# Shaping a minibinder for a bacterial polyhydroxyalkanoic acid system protein

How does a helical protein grip a surface where oily side chains, many of them on loops, sit beside charged ones? Covering the oily groups frees them from water, but covering a charge without giving it a partner carries a cost. This site on a bacterial polyhydroxyalkanoic acid system protein poses that problem to a 94-residue minibinder.

Target sequence: MAIDVIKTHGKTLEEAQKVADDLARDLADKFAVNYGWDGDTIVFERMGVHGEIDVNSEVVHVRAQLGFLLSYLEPAVEREVNRYLDEHFA

Starting binder sequence: HDLAGLSPRERRAYLAHERAQAREKRRMLEALQRRDPDALREFENAADFFVAFARREGEREFTRLFERTRRGARAAQRGEAAGFRILDEYLRSQ

Modelled complex:
Amino acid sequence: MAIDVIKTHGKTLEEAQKVADDLARDLADKFAVNYGWDGDTIVFERMGVHGEIDVNSEVVHVRAQLGFLLSYLEPAVEREVNRYLDEHFA
Amino acid sequence: HDLAGLSPRERRAYLAHERAQAREKRRMLEALQRRDPDALREFENAADFFVAFARREGEREFTRLFERTRRGARAAQRGEAAGFRILDEYLRSQ
Repeated sequence: MAIDVIKTHGKTLEEAQKVADDLARDLADKFAVNYGWDGDTIVFERMGVHGEIDVNSEVVHVRAQLGFLLSYLEPAVEREVNRYLDEHFA
Repeated sequence: HDLAGLSPRERRAYLAHERAQAREKRRMLEALQRRDPDALREFENAADFFVAFARREGEREFTRLFERTRRGARAAQRGEAAGFRILDEYLRSQ
């Protein structure tokens, strides 16, 4: 099952984007991946991993796809994404 | 998450993902059978990623699993039969 998590927030877009960047940095360090902004979307990329964090004024939406050989880790990655998301957007 | 609570759209996406995973598993098994060097390198790259991740998490069981898979990928790249058996076992357990 692909990772797909959405959370409402009570922040301004600017506040949410700053929090999302902190979240992205922590996830990138955890999983040894690179990230960057494409408009209001953070994109993570590494061989076998693609991830996105979409931020708007109402929600933060985290999606990730792991290649077949990495699929064994999907539950662990989902748990960490949820933990970091709750910590940063608490 | 509770699979029974998925919307029809979410269930369709789940099933599409499962079918894609089955297709990739078959692709990898076939590539392994013909000893495709790109597939063996793909295995080593994935195993290296998992070893780094599992060690950082302190997950001894996963670390041992992925270190074995990494050794298997390296042995297979050297043409060793035991390496191919290790990778085949890993794929079939998926």

Every structure and binding outcome here comes from computation rather than experiment. Each variant is built on and compared with the working design, the best one so far. Initially that is the starting binder, which has no reliably modelled position on the target. Target residues are always marked as such, and all others are the binder's.

## F49L

What happens when leucine replaces F49 in helix 2?

F49L leaves predicted binding about the same. Neither version settles convincingly on the target, so there are no contacts to compare, and the starting binder stays.

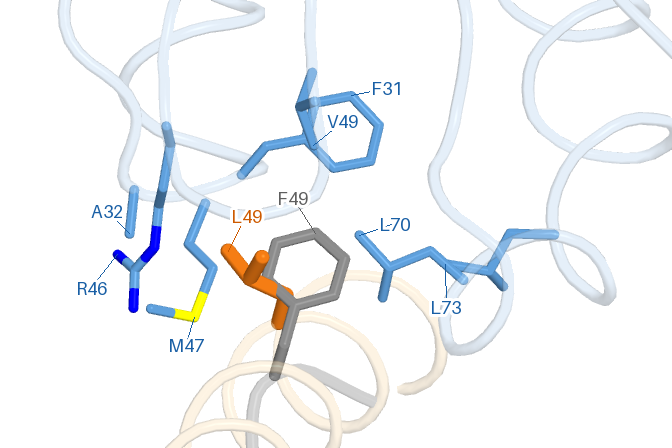
F49L, with the old side chain in gray, the new one in orange, and target residues including F31, R46 and L70 in blue. Dashes in these pictures mark polar contacts in a single prediction; some don't hold up in repeat predictions, and the text doesn't count them.

## M28L/F50L

How does the binder fare with leucines at position 28 in helix 1 and position 50 in helix 2?

M28L/F50L is predicted to boost binding greatly and becomes the working design. The binder now has a well-defined placement: L28 rests against target F68 and L69, and L50 against target L70, Y72 and L73. Branched, nonpolar side chains plausibly suit this oily stretch, though neither mutation can be credited alone.

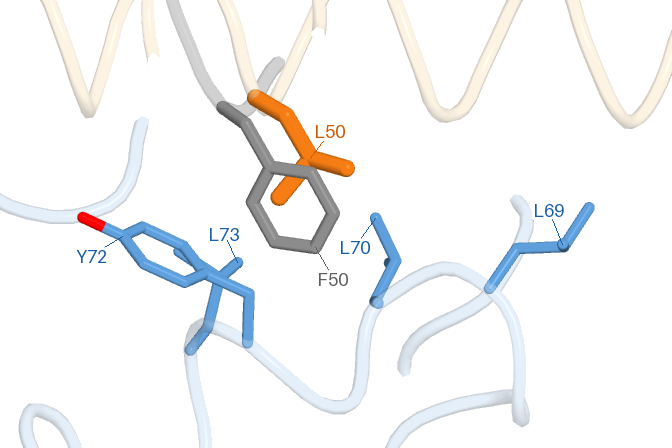
F50L beside target L69, L70, Y72 and L73.

## F49L with L28 and L50 in place

What does F49L do in this background?

Here it is predicted to boost binding, and it is carried forward. F49 touches target F31, R46, L70 and L73, and leucine keeps the first three. Elsewhere, Q21 gains a hydrogen bond to target S71, and R56 meets target K30. The smaller side chain may let the helices seat better, an advantage that seems to count only once the binder has a defined placement.

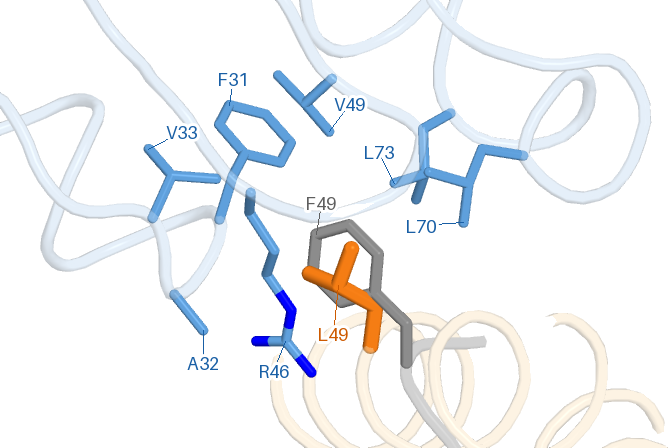
F49L among target F31, R46, L70 and L73.

## K25R/N45S

What follows from arginine at position 25 in helix 1 and serine at position 45 in helix 2?

Predicted binding holds roughly level with K25R/N45S, which is set aside. R25 lies against target F68 as lysine does. S45 gives up asparagine's packing and hydrogen bond with target M47, but still bonds to target R46 and adds a backbone hydrogen bond there, perhaps an even trade.

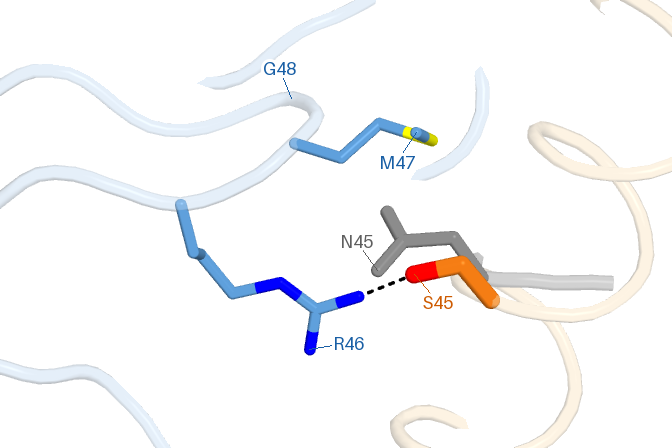
N45S near target R46, M47 and G48.

## E24Y

How does tyrosine compare with E24 in helix 1?

E24Y is predicted to diminish binding sharply and is dropped. Glutamate leans on target F68, whereas the tyrosine variant cannot be placed with confidence. The bulky ring may not fit, but without a dependable structure that remains a guess.

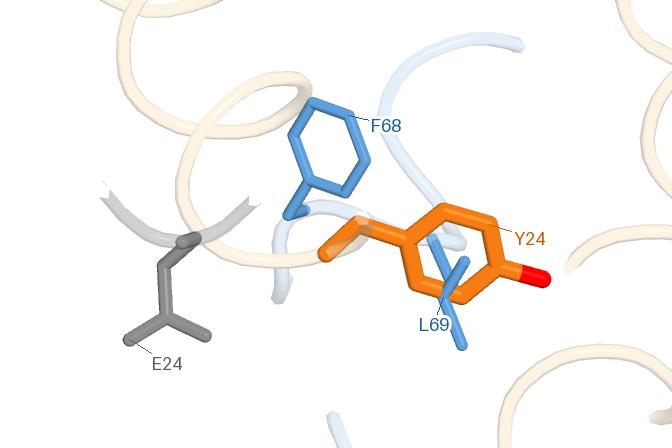
E24Y laid onto the working design's pose, beside target F68 and L69.

## L50D

What if aspartate takes the place of L50?

L50D is predicted to diminish binding severely, so leucine stays. L50 nestles among target L70, Y72 and L73, while the aspartate variant has no reliable placement. Burying a negative charge there probably strips it of water without offering a partner in return.

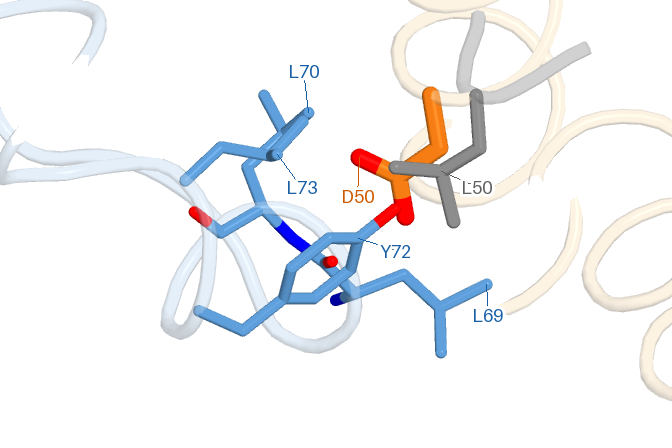
L50D with target L69, L70, Y72 and L73.

## Q21F

What does phenylalanine do at position 21 in helix 1?

Q21F makes little difference to predicted binding and is not kept. The ring touches target F68, as glutamine does, but cannot hydrogen-bond to target S71. Meanwhile N45 gains a backbone hydrogen bond with target R46. The bond to target S71 therefore looks dispensable, or at least replaceable.

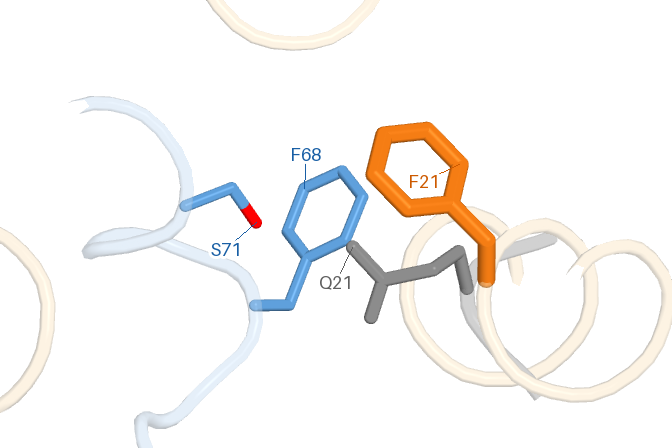
Q21F next to target F68 and S71.

## L28G

How does the design respond to glycine at position 28?

L28G is predicted to diminish binding by a wide margin, and L28 is retained. Leucine covers target F68 and L69, while glycine makes no lasting contact. Hydrogen bonds also vanish from Q21 to target S71 and from N45 to target R46 and M47. L28 thus appears to steady the wider interface, although glycine may also loosen helix 1.

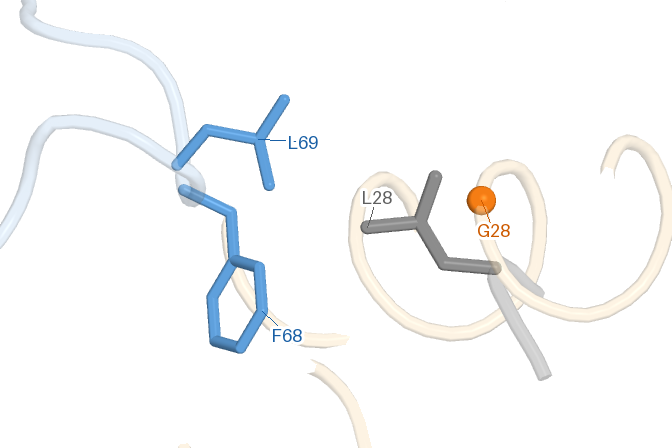
L28G facing target F68 and L69.

## E42D/F53Y

What comes of shortening E42 and adding a hydroxyl to F53, both in helix 2?

E42D/F53Y is predicted to diminish binding and is left behind. D42 still touches target M47, and Y53 keeps phenylalanine's contacts with target F31, Y72, L73 and A76. However, Q21 loses its hydrogen bond to target S71, and N45 its bonds to target R46 and M47. A small shift in seating could be responsible, caused by either mutation or both.

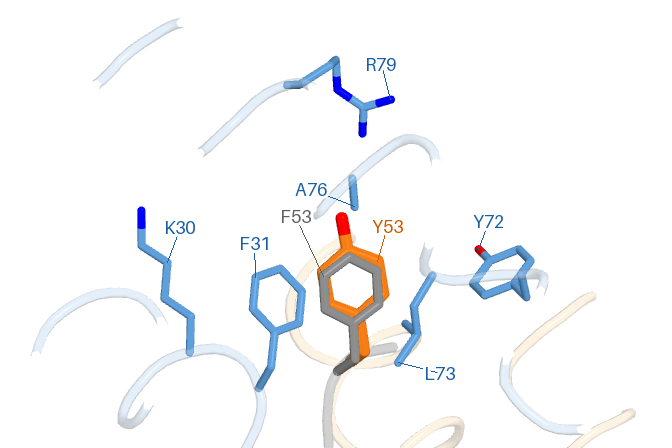
F53Y amid target F31, Y72, L73 and A76.

## F53W/E57T

How do tryptophan at position 53 and threonine at position 57 affect helix 2's fit?

Together, F53W/E57T is predicted to diminish binding, so the working design stands. W53 keeps target F31, L73 and A76, but both it and L50 lose target Y72. Y90 picks up target L69 and Y72, apparently without compensating. Neither residue at position 57 makes a stable contact, which casts suspicion on the larger ring without isolating it.

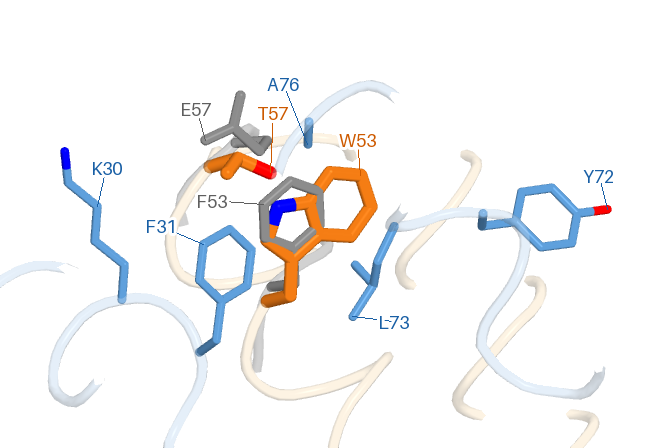
F53W/E57T with target K30, F31, Y72, L73 and A76.

## L49Q/F62M

What is the effect of glutamine at position 49 together with methionine at position 62 in helix 3?

L49Q/F62M is predicted to diminish binding steeply and is discarded. Q49 keeps target R46 and L70 but loses target F31, and M62 only grazes target Y72, where F62 sits firmly. The hydrogen bonds from Q21 and N45 disappear, though new contacts form with target L69 and Y72. A polar amide in oily surroundings is a plausible cost, but methionine may contribute too.

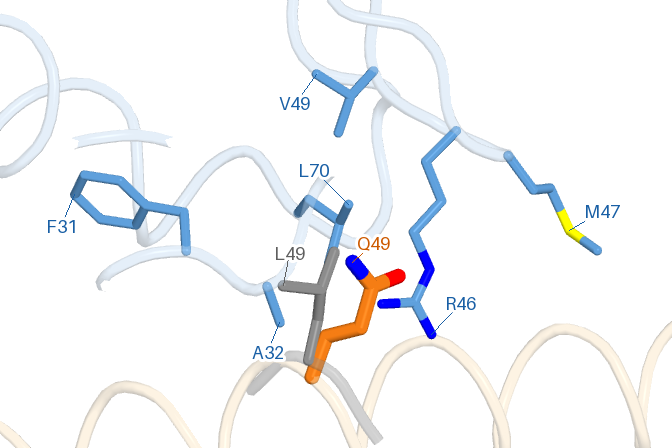
L49Q near target F31, R46, M47 and L70.

## L50H/F53W

What happens with histidine at position 50 and tryptophan at position 53?

The L50H/F53W pair is predicted to diminish binding and is not adopted. Both positions keep their target partners, and L49 even adds target A32, so the contacts do not explain the result. Histidine's polarity or tryptophan's bulk may make the same contacts less favorable.

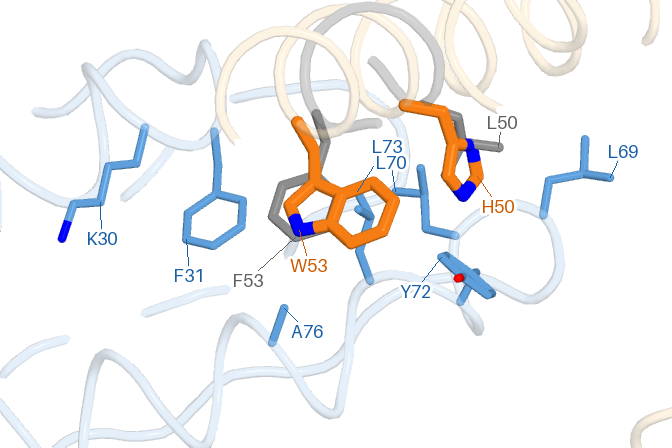
L50H/F53W beside target F31, L70, Y72, L73 and A76.

## Q21I/F53Y

How does tyrosine at position 53 fare alongside isoleucine at position 21?

With Q21I/F53Y, predicted binding is essentially unchanged, and the working design stays. I21 only brushes target F68 and lacks glutamine's bond to target S71, while L91 loses target F68. Y53 keeps all of phenylalanine's partners. Tyrosine can evidently be tolerated, suggesting that the E42D/F53Y loss involves D42 or that particular pairing.

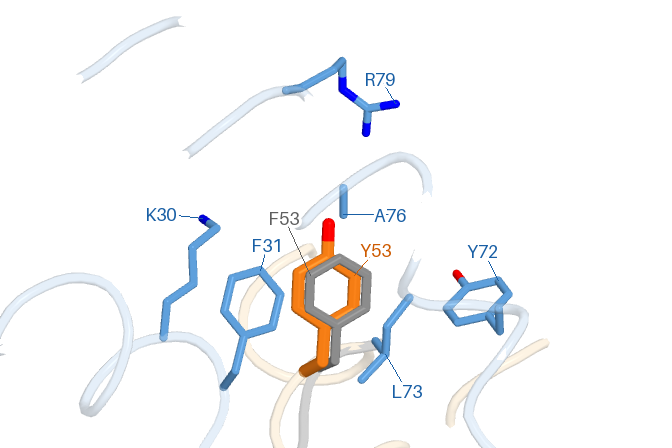
F53Y with target F31, Y72, L73, A76 and R79.

## N45D

What does a negative charge do at position 45?

N45D is predicted to boost binding and joins the working design. Asparagine hydrogen-bonds to target R46 and the backbone of target M47. Aspartate instead forms a salt bridge with that arginine while still resting against the methionine. H17 also gains a hydrogen bond to target E74. Pairing opposite charges likely helps outweigh the loss of Q21's bond to target S71 and L49's contact with target R46.

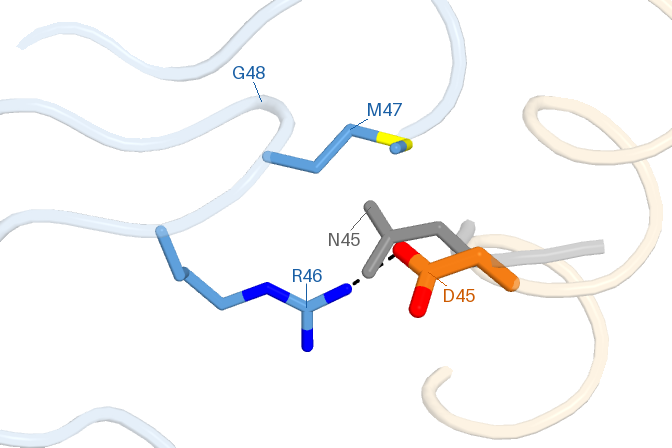
N45D beside target R46, M47 and G48.

## E24A/K25R

What results from alanine at position 24 and arginine at position 25?

E24A/K25R is predicted to diminish binding, so neither mutation is kept. Both positions still touch target F68. H17 loses its bond to target E74 as Q21 regains its bond to target S71, hinting that helix 1 shifts. Since K25R appears earlier in a neutral pair, alanine is the likelier cause, though this is unproven.

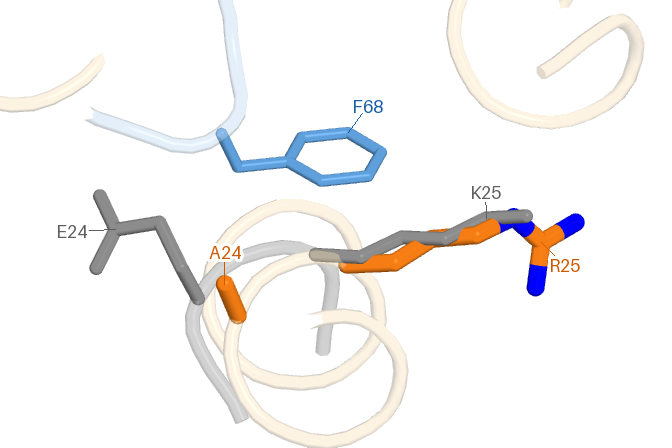
E24A/K25R next to target F68.

## E59Y

How does tyrosine behave at position 59, in the loop after helix 2?

E59Y is predicted to diminish binding heavily and is rejected. Glutamate skims target Y72, whereas tyrosine skims target R79. Both L50 and F53 lose target Y72, while Y90 gains contacts with target L69 and Y72. A mutation at the rim thus seems able to disturb packing at the center.

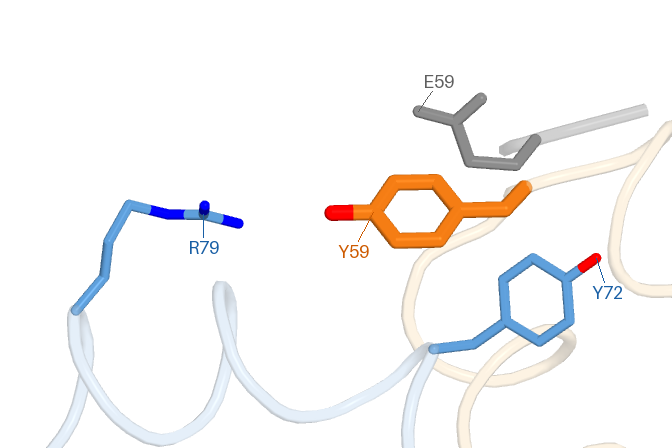
E59Y with target Y72 and R79.

## R41V/F62P

What do valine at position 41 in helix 2 and proline at position 62 in helix 3 bring?

R41V/F62P is predicted to boost binding and is carried forward. Neither arginine nor valine at position 41 holds a target contact, and P62 sits against target Y72 as phenylalanine does. E59 gains a hydrogen bond to that tyrosine, while L49 loses target F31. Proline is often tolerated near the start of a helix and may position the adjoining loop, but its effect cannot be separated from valine's.

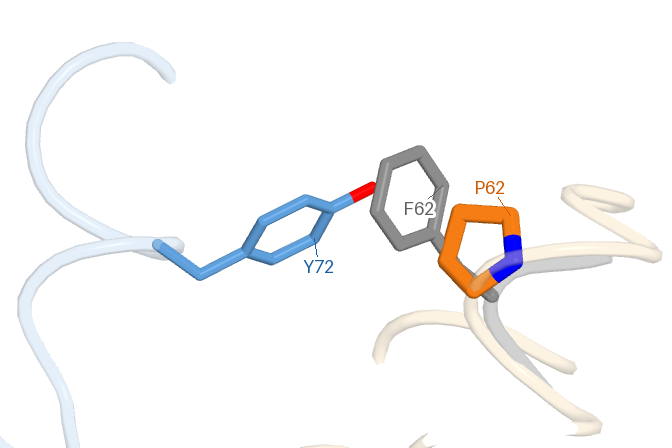
F62P beside target Y72.

## M28L/R41V/N45D/F49L/F50L/F62P

These mutations together give the best design overall, with a confidently modelled interface and far better predicted binding than the start.

Final binder sequence: HDLAGLSPRERRAYLAHERAQAREKRRLLEALQRRDPDALVEFEDAADLLVAFARREGEREPTRLFERTRRGARAAQRGEAAGFRILDEYLRSQ

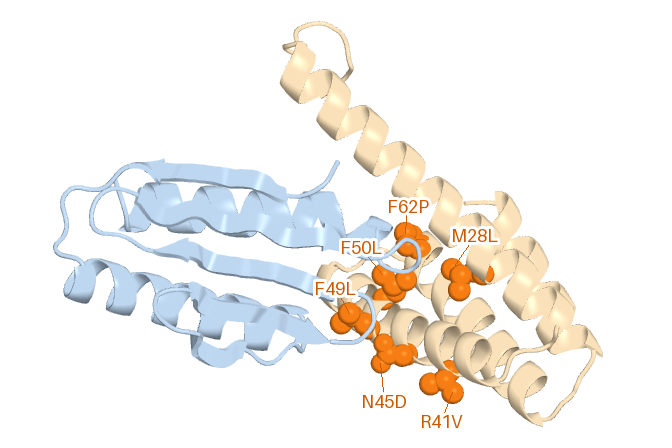
The whole final complex, with the target in pale blue, the binder in pale orange and side chains that differ from the start as orange spheres.

## What this target wants from a binder

The predictions favor nonpolar cover for the target stretch from F68 to L73. Leucines suit positions 28, 49 and 50, while F53 spans target F31, Y72, L73 and A76, with tyrosine tolerated there in one pairing. Q21, E24 and K25 surround target F68, and P62 and F66 meet target Y72.

Around this center, they favor matched polar partners: aspartate at position 45 for target R46, supported by hydrogen bonds from H17 to target E74 and from E59 to target Y72. Position 21 is comparatively forgiving.

The predictions most clearly disfavor glycine at 28, aspartate at 50, and tyrosine at 24 or 59. Less certainly, because they appear only in paired mutations, glutamine at 49, histidine at 50 and tryptophan at 53 are also best avoided.